# Reading a nanobody interface, one mutation at a time

The target is a putative quinol monooxygenase from Pseudomonas: MFIEGVSTIHIQAAPDHHYELGVRLENIIEDFGAHPDCASYFVSRCTIDLDVWVVSSHWTTYAAMERHFTDPSLGRFMDLLASRAVRRIEFNSFFNKHSGHAVSLIGREAL

The starting nanobody, numbered sequentially along its chain: QVQLQESGGGSVQPGGSLTLSCAASGYIGSILQIGWFRQAPGKENEGVAAIVIRNGFTTYADSVKGRFTISRDNAKDTVYLRMNSLKPEDTAIYYCASTRYMSVDEEDYDYWGQGTQVTVSS

All structures and binding effects here are model predictions, and experiments might show something different.

## 1. Ser103 in CDR3

Does the Ser103 to Asn candidate gain or lose affinity for the target?

Prediction: It loses a great deal.

The binder's Ser103 hydrogen-bonds to the backbone of target Arg87 and rests against Arg88, both on a strand. Asn can also form hydrogen bonds, but this candidate finds no reliable binding pose, perhaps because the amide needs more room. The starting design remains the current lead.

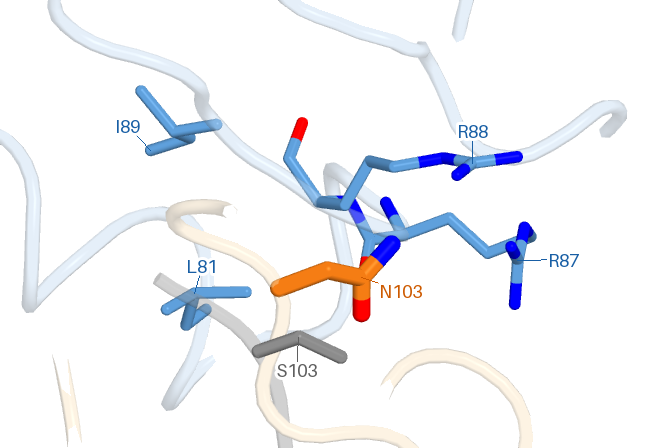
Ser103 to Asn, overlaid on the earlier design's pose, with the old side chain gray, the new one orange, and target residues including Arg87 and Arg88 blue. Throughout, dashed lines are the polar contacts of just the one model drawn; the text counts only contacts that most of the models share.

## 2. Tyr101 in CDR3

Is binding gained or reduced with Tyr101 to Asn?

Prediction: Sharply reduced.

Tyr101 lies against the target's Arg88 and Glu90. With Asn, no dependable pose emerges, possibly because a short side chain cannot cover those long residues as a ring does.

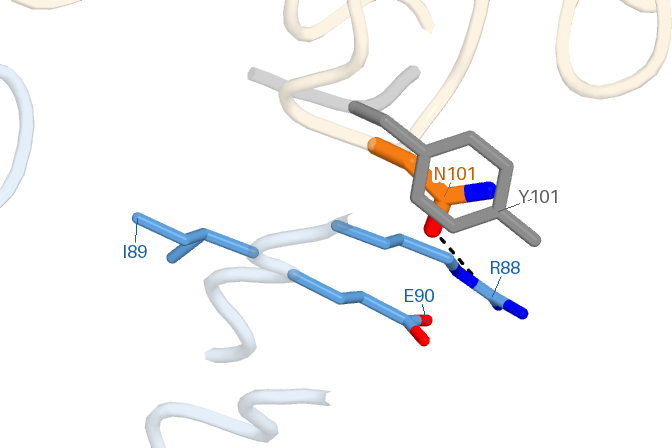
Tyr101 to Asn beside target Arg88, Ile89 and Glu90.

## 3. Tyr101 in CDR3

Relative to the current lead, does Tyr101 to Trp make a tighter or looser binder?

Prediction: Much looser.

Trp offers target Arg88 and Glu90 another aromatic face, yet its binding pose is uncertain. Aromatic character alone seems insufficient, and Tyr's dimensions or hydroxyl may matter.

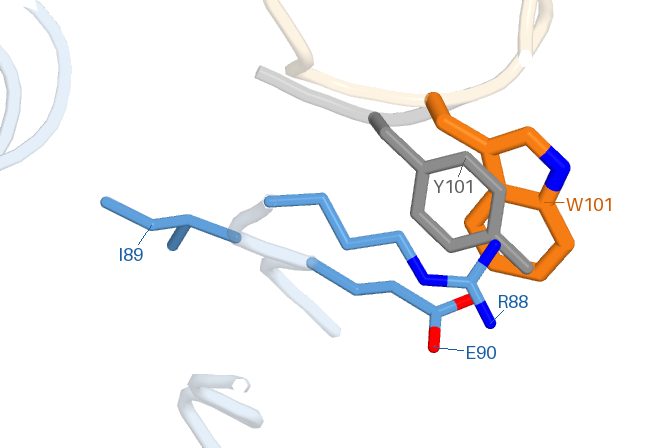
Tyr101 to Trp with target Arg88, Ile89 and Glu90.

## 4. Ser103 in CDR3

Will Ser103 to Tyr let the binder engage the target more strongly?

Prediction: No, far less strongly.

Tyr keeps a hydroxyl but carries it beyond a bulky ring, probably too far out to mimic Ser's bond to the target's Arg87 backbone. No convincing complex results.

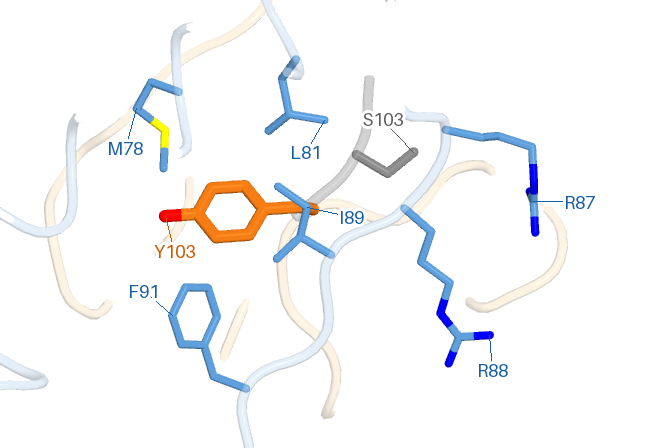
Ser103 to Tyr among target residues including Leu81, Arg87 and Arg88.

## 5. Ser103 in CDR3

Does Ser103 to His raise or lower affinity?

Prediction: It lowers it greatly.

His is smaller than Tyr and can donate a hydrogen bond, but it too leaves the pose unresolved. Space beside target Arg87 and Arg88 appears limited.

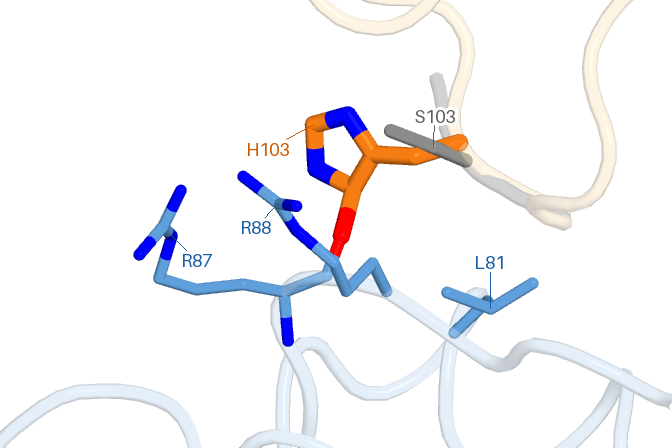
Ser103 to His near target Leu81, Arg87 and Arg88.

## 6. Tyr101 in CDR3

Is binding strengthened or weakened by Tyr101 to Lys?

Prediction: Severely weakened.

Lys could in principle pair with target Glu90, but it gives up Tyr's flat surface and adds positive charge near target Arg88. With no trustworthy pose, the cause stays open.

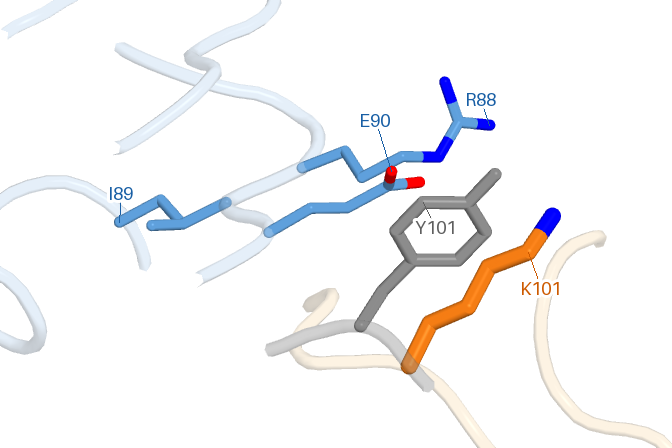
Tyr101 to Lys alongside target Arg88, Ile89 and Glu90.

## 7. Leu32 in CDR1

Compared with the current lead, is the Leu32 to Phe candidate tighter or looser?

Prediction: Tighter.

Leu32 only grazes the target's Ile89 and Phe91, whereas Phe32 settles against Phe91. The larger ring probably fills a gap and buries more hydrophobic surface. This candidate becomes the current lead.

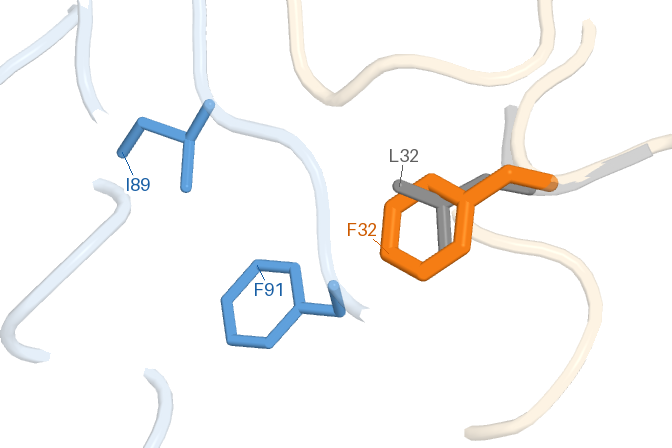
Leu32 to Phe next to target Ile89 and Phe91.

## 8. Phe57 in CDR2

Will Phe57 to Leu give the binder a stronger hold?

Prediction: Yes, a stronger one.

In the current lead, Phe57 touches the target's helical residues Pro72, Leu74, Gly75 and Met78. Leu retains only Leu74 and Gly75. The lost contacts do not explain the gain, though a smaller hydrophobic group may sit more comfortably against the helix. The current lead now carries Phe32 and Leu57.

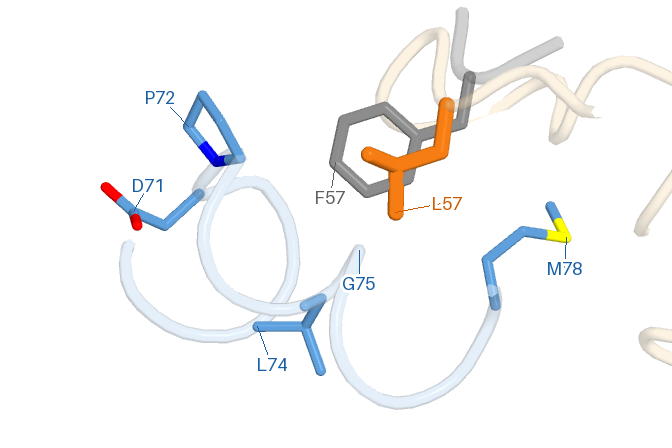
Phe57 to Leu by target residues including Pro72, Leu74, Gly75 and Met78.

## 9. Met102 in CDR3

Does the Met102 to Trp candidate gain or lose affinity?

Prediction: It loses affinity.

Met102 nestles among target Phe77, Met78, Leu81, Ile89 and Phe91, and forms a backbone-to-backbone hydrogen bond with Ile89. Trp preserves all of this, but the binder's Asp108 stops packing against target Arg88. The rigid ring may shift the loop, so the current lead keeps Met.

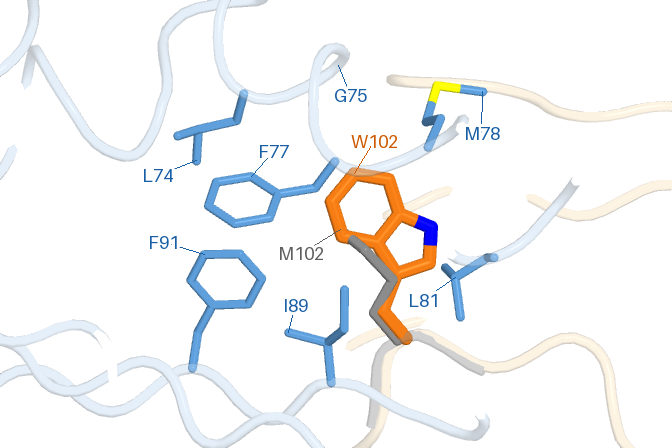
Met102 to Trp amid target residues including Phe77, Met78, Leu81, Ile89 and Phe91.

## 10. Tyr101 in CDR3

Is binding gained or reduced with Tyr101 to Arg?

Prediction: Reduced.

Arg retains Tyr's packing against target Arg88 and Glu90 and adds a salt bridge to Glu90. The binder's Glu107 also gains one to Arg88. However, Arg101 brings its positive charge close to Arg88, and repulsion may outweigh those additions. Its long, flat-ended shape could explain why it fares less badly than Asn, Trp or Lys.

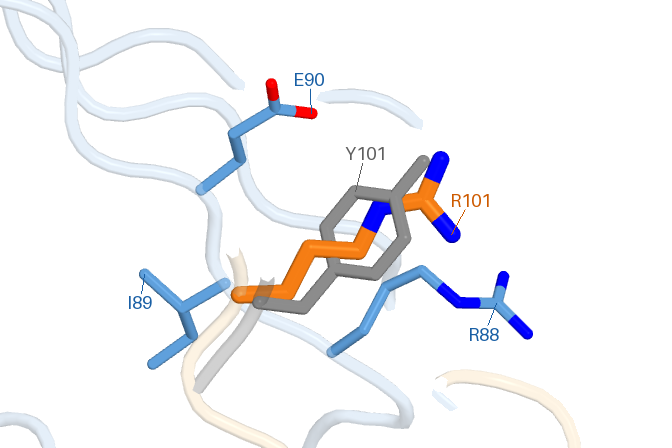
Tyr101 to Arg facing target Arg88, Ile89 and Glu90.

## 11. Ile31 in CDR1

Against the current lead, does Ile31 to Val bind more tightly or more loosely?

Prediction: Neither; affinity is about the same.

Neither residue makes lasting contact with the target, so trimming one carbon plausibly matters little. The binder's Ser103 loses its hydrogen bond to target Arg87 without evident cost, suggesting that Ser's small size matters more than that bond. Ile31 stays.

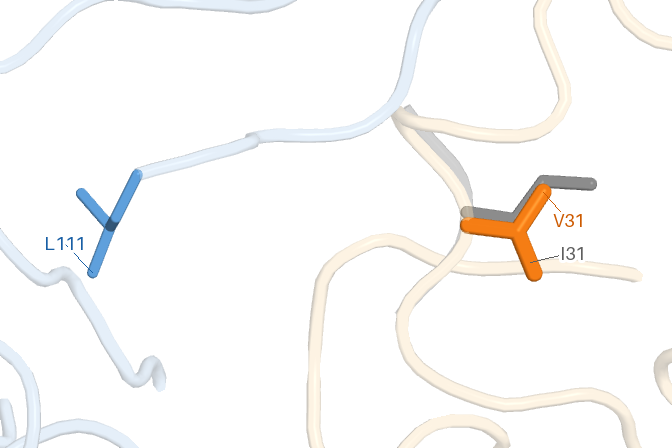
Ile31 to Val with target Leu111.

## 12. Arg54 in CDR2

Will Arg54 to Lys let the binder engage more strongly?

Prediction: No, about as strongly.

Both residues form a salt bridge with target Glu66 and lean on Thr70. Either long, positive side chain seems to serve here, and the current lead retains Arg.

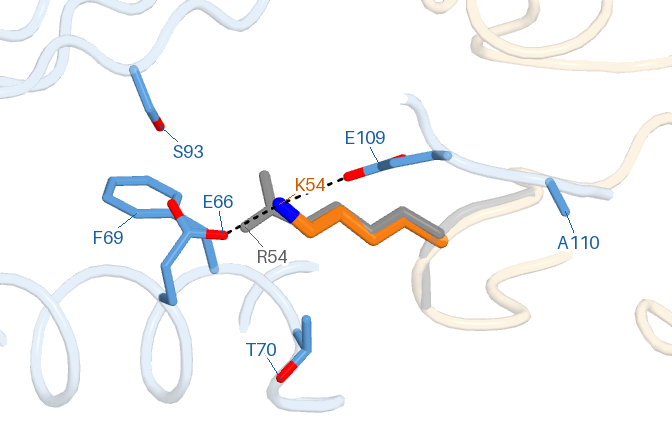
Arg54 to Lys near target residues including Glu66, Phe69 and Thr70.

## 13. Asn55 in CDR2

Does Asn55 to Arg raise or lower affinity?

Prediction: It lowers it substantially.

Asn55 hydrogen-bonds to the backbone of target Phe69 and touches Thr70. Arg still touches Thr70 but moves the hydrogen bond to that residue's backbone. So modest a change hardly explains the drop, although the short, neutral amide may fit this helical surface better.

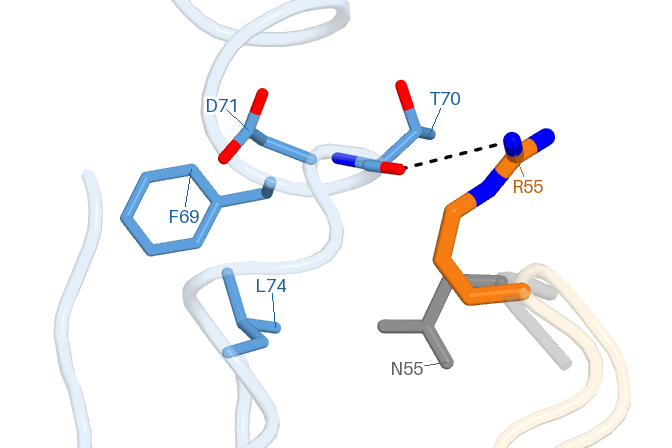
Asn55 to Arg beside target Phe69, Thr70, Asp71 and Leu74.

## 14. Ser103 in CDR3

Is binding strengthened or weakened by Ser103 to Asp?

Prediction: Greatly weakened.

A negative charge might seem to suit target Arg87 and Arg88, but Asp yields no credible pose. Like Asn, Tyr and His, it is larger than Ser, which points to crowding as a shared problem.

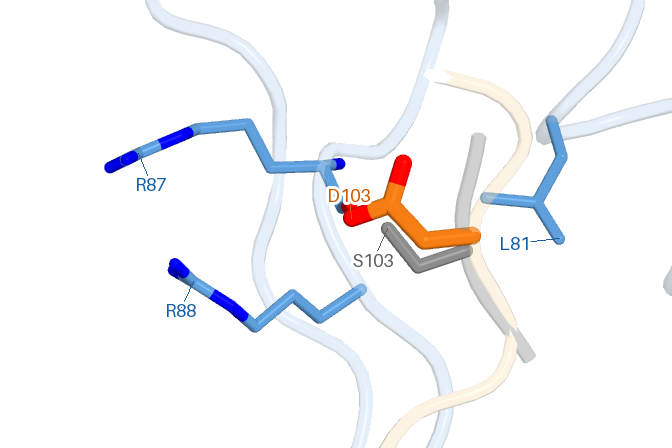
Ser103 to Asp next to target Leu81, Arg87 and Arg88.

## 15. Gly29 in CDR1

Relative to the current lead, is the Gly29 to Asp candidate tighter or looser?

Prediction: Neither; it roughly matches the current lead.

Gly29 just brushes target Arg108 and Leu111. Asp forms no persistent contact, even with that arginine, so this position seems peripheral. The hydrogen bond from the binder's Ser103 to target Arg87 again disappears with little effect. Gly29 stays.

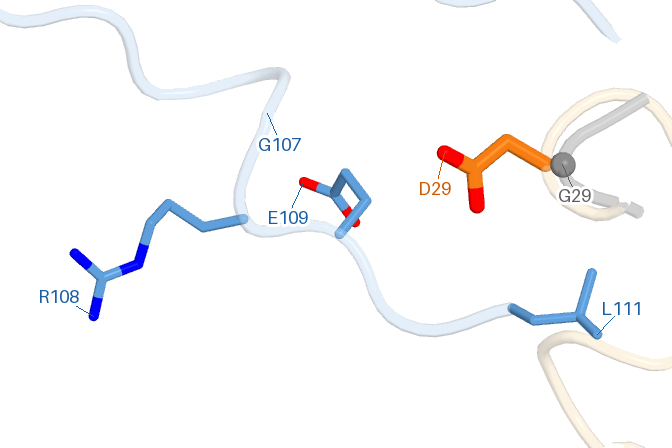
Gly29 to Asp with target Gly107, Arg108, Glu109 and Leu111.

## 16. Met102 in CDR3

Will Met102 to Ile give the binder a stronger hold?

Prediction: No, a far weaker one.

Ile is hydrophobic and similar in size, yet the candidate has no reliable pose. Taken with the Trp result, this suggests that Met's flexible, unbranched chain fits especially well between the target's helix and strand.

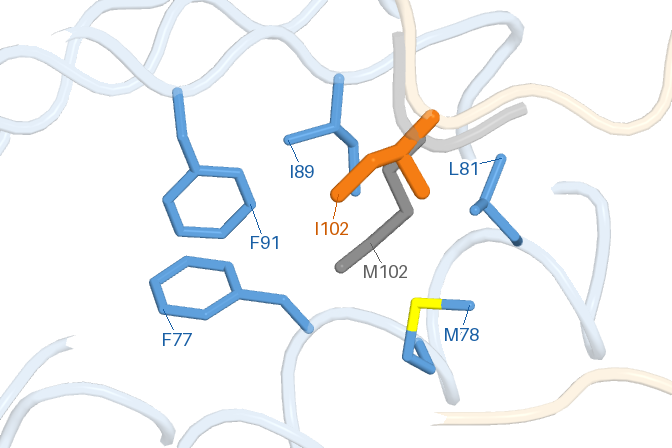
Met102 to Ile among target Phe77, Met78, Leu81, Ile89 and Phe91.

## What the target wants

The best design combines Leu32 to Phe with Phe57 to Leu. It is predicted to bind far better than the start, with moderate confidence in the modelled interface.

Its sequence: QVQLQESGGGSVQPGGSLTLSCAASGYIGSIFQIGWFRQAPGKENEGVAAIVIRNGLTTYADSVKGRFTISRDNAKDTVYLRMNSLKPEDTAIYYCASTRYMSVDEEDYDYWGQGTQVTVSS

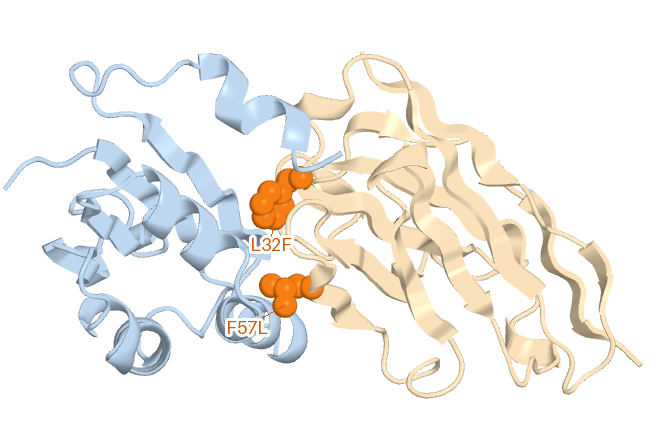
The final complex, with the target pale blue, the binder pale orange, and the changed side chains at positions 32 and 57 as orange spheres.

The predictions favor a closely fitted hydrophobic center: flexible Met102 between the target's helix and strand, aromatic Phe32 against target Phe91, and compact Leu57 against target Leu74 and Gly75. The binder's Thr59 adds contact with target Met78.

Along the target's strand, they favor Tyr101 over Arg88 and Glu90, with small Ser103 beside Arg87. The binder's Arg100, Asp105 and Asp108 form salt bridges to target Glu90, Arg87 and Arg88 respectively, though none of the three was varied. On the helical side, target Glu66 accepts Arg or Lys at binder position 54, while Asn55 suits the backbone of target Phe69.

The predictions argue against enlarging Ser103, replacing Tyr101, putting Trp or Ile at 102, or putting Arg at 55. The mutations tried at 29 and 31 make little difference. Here, shape appears to count for more than extra contacts or added charge.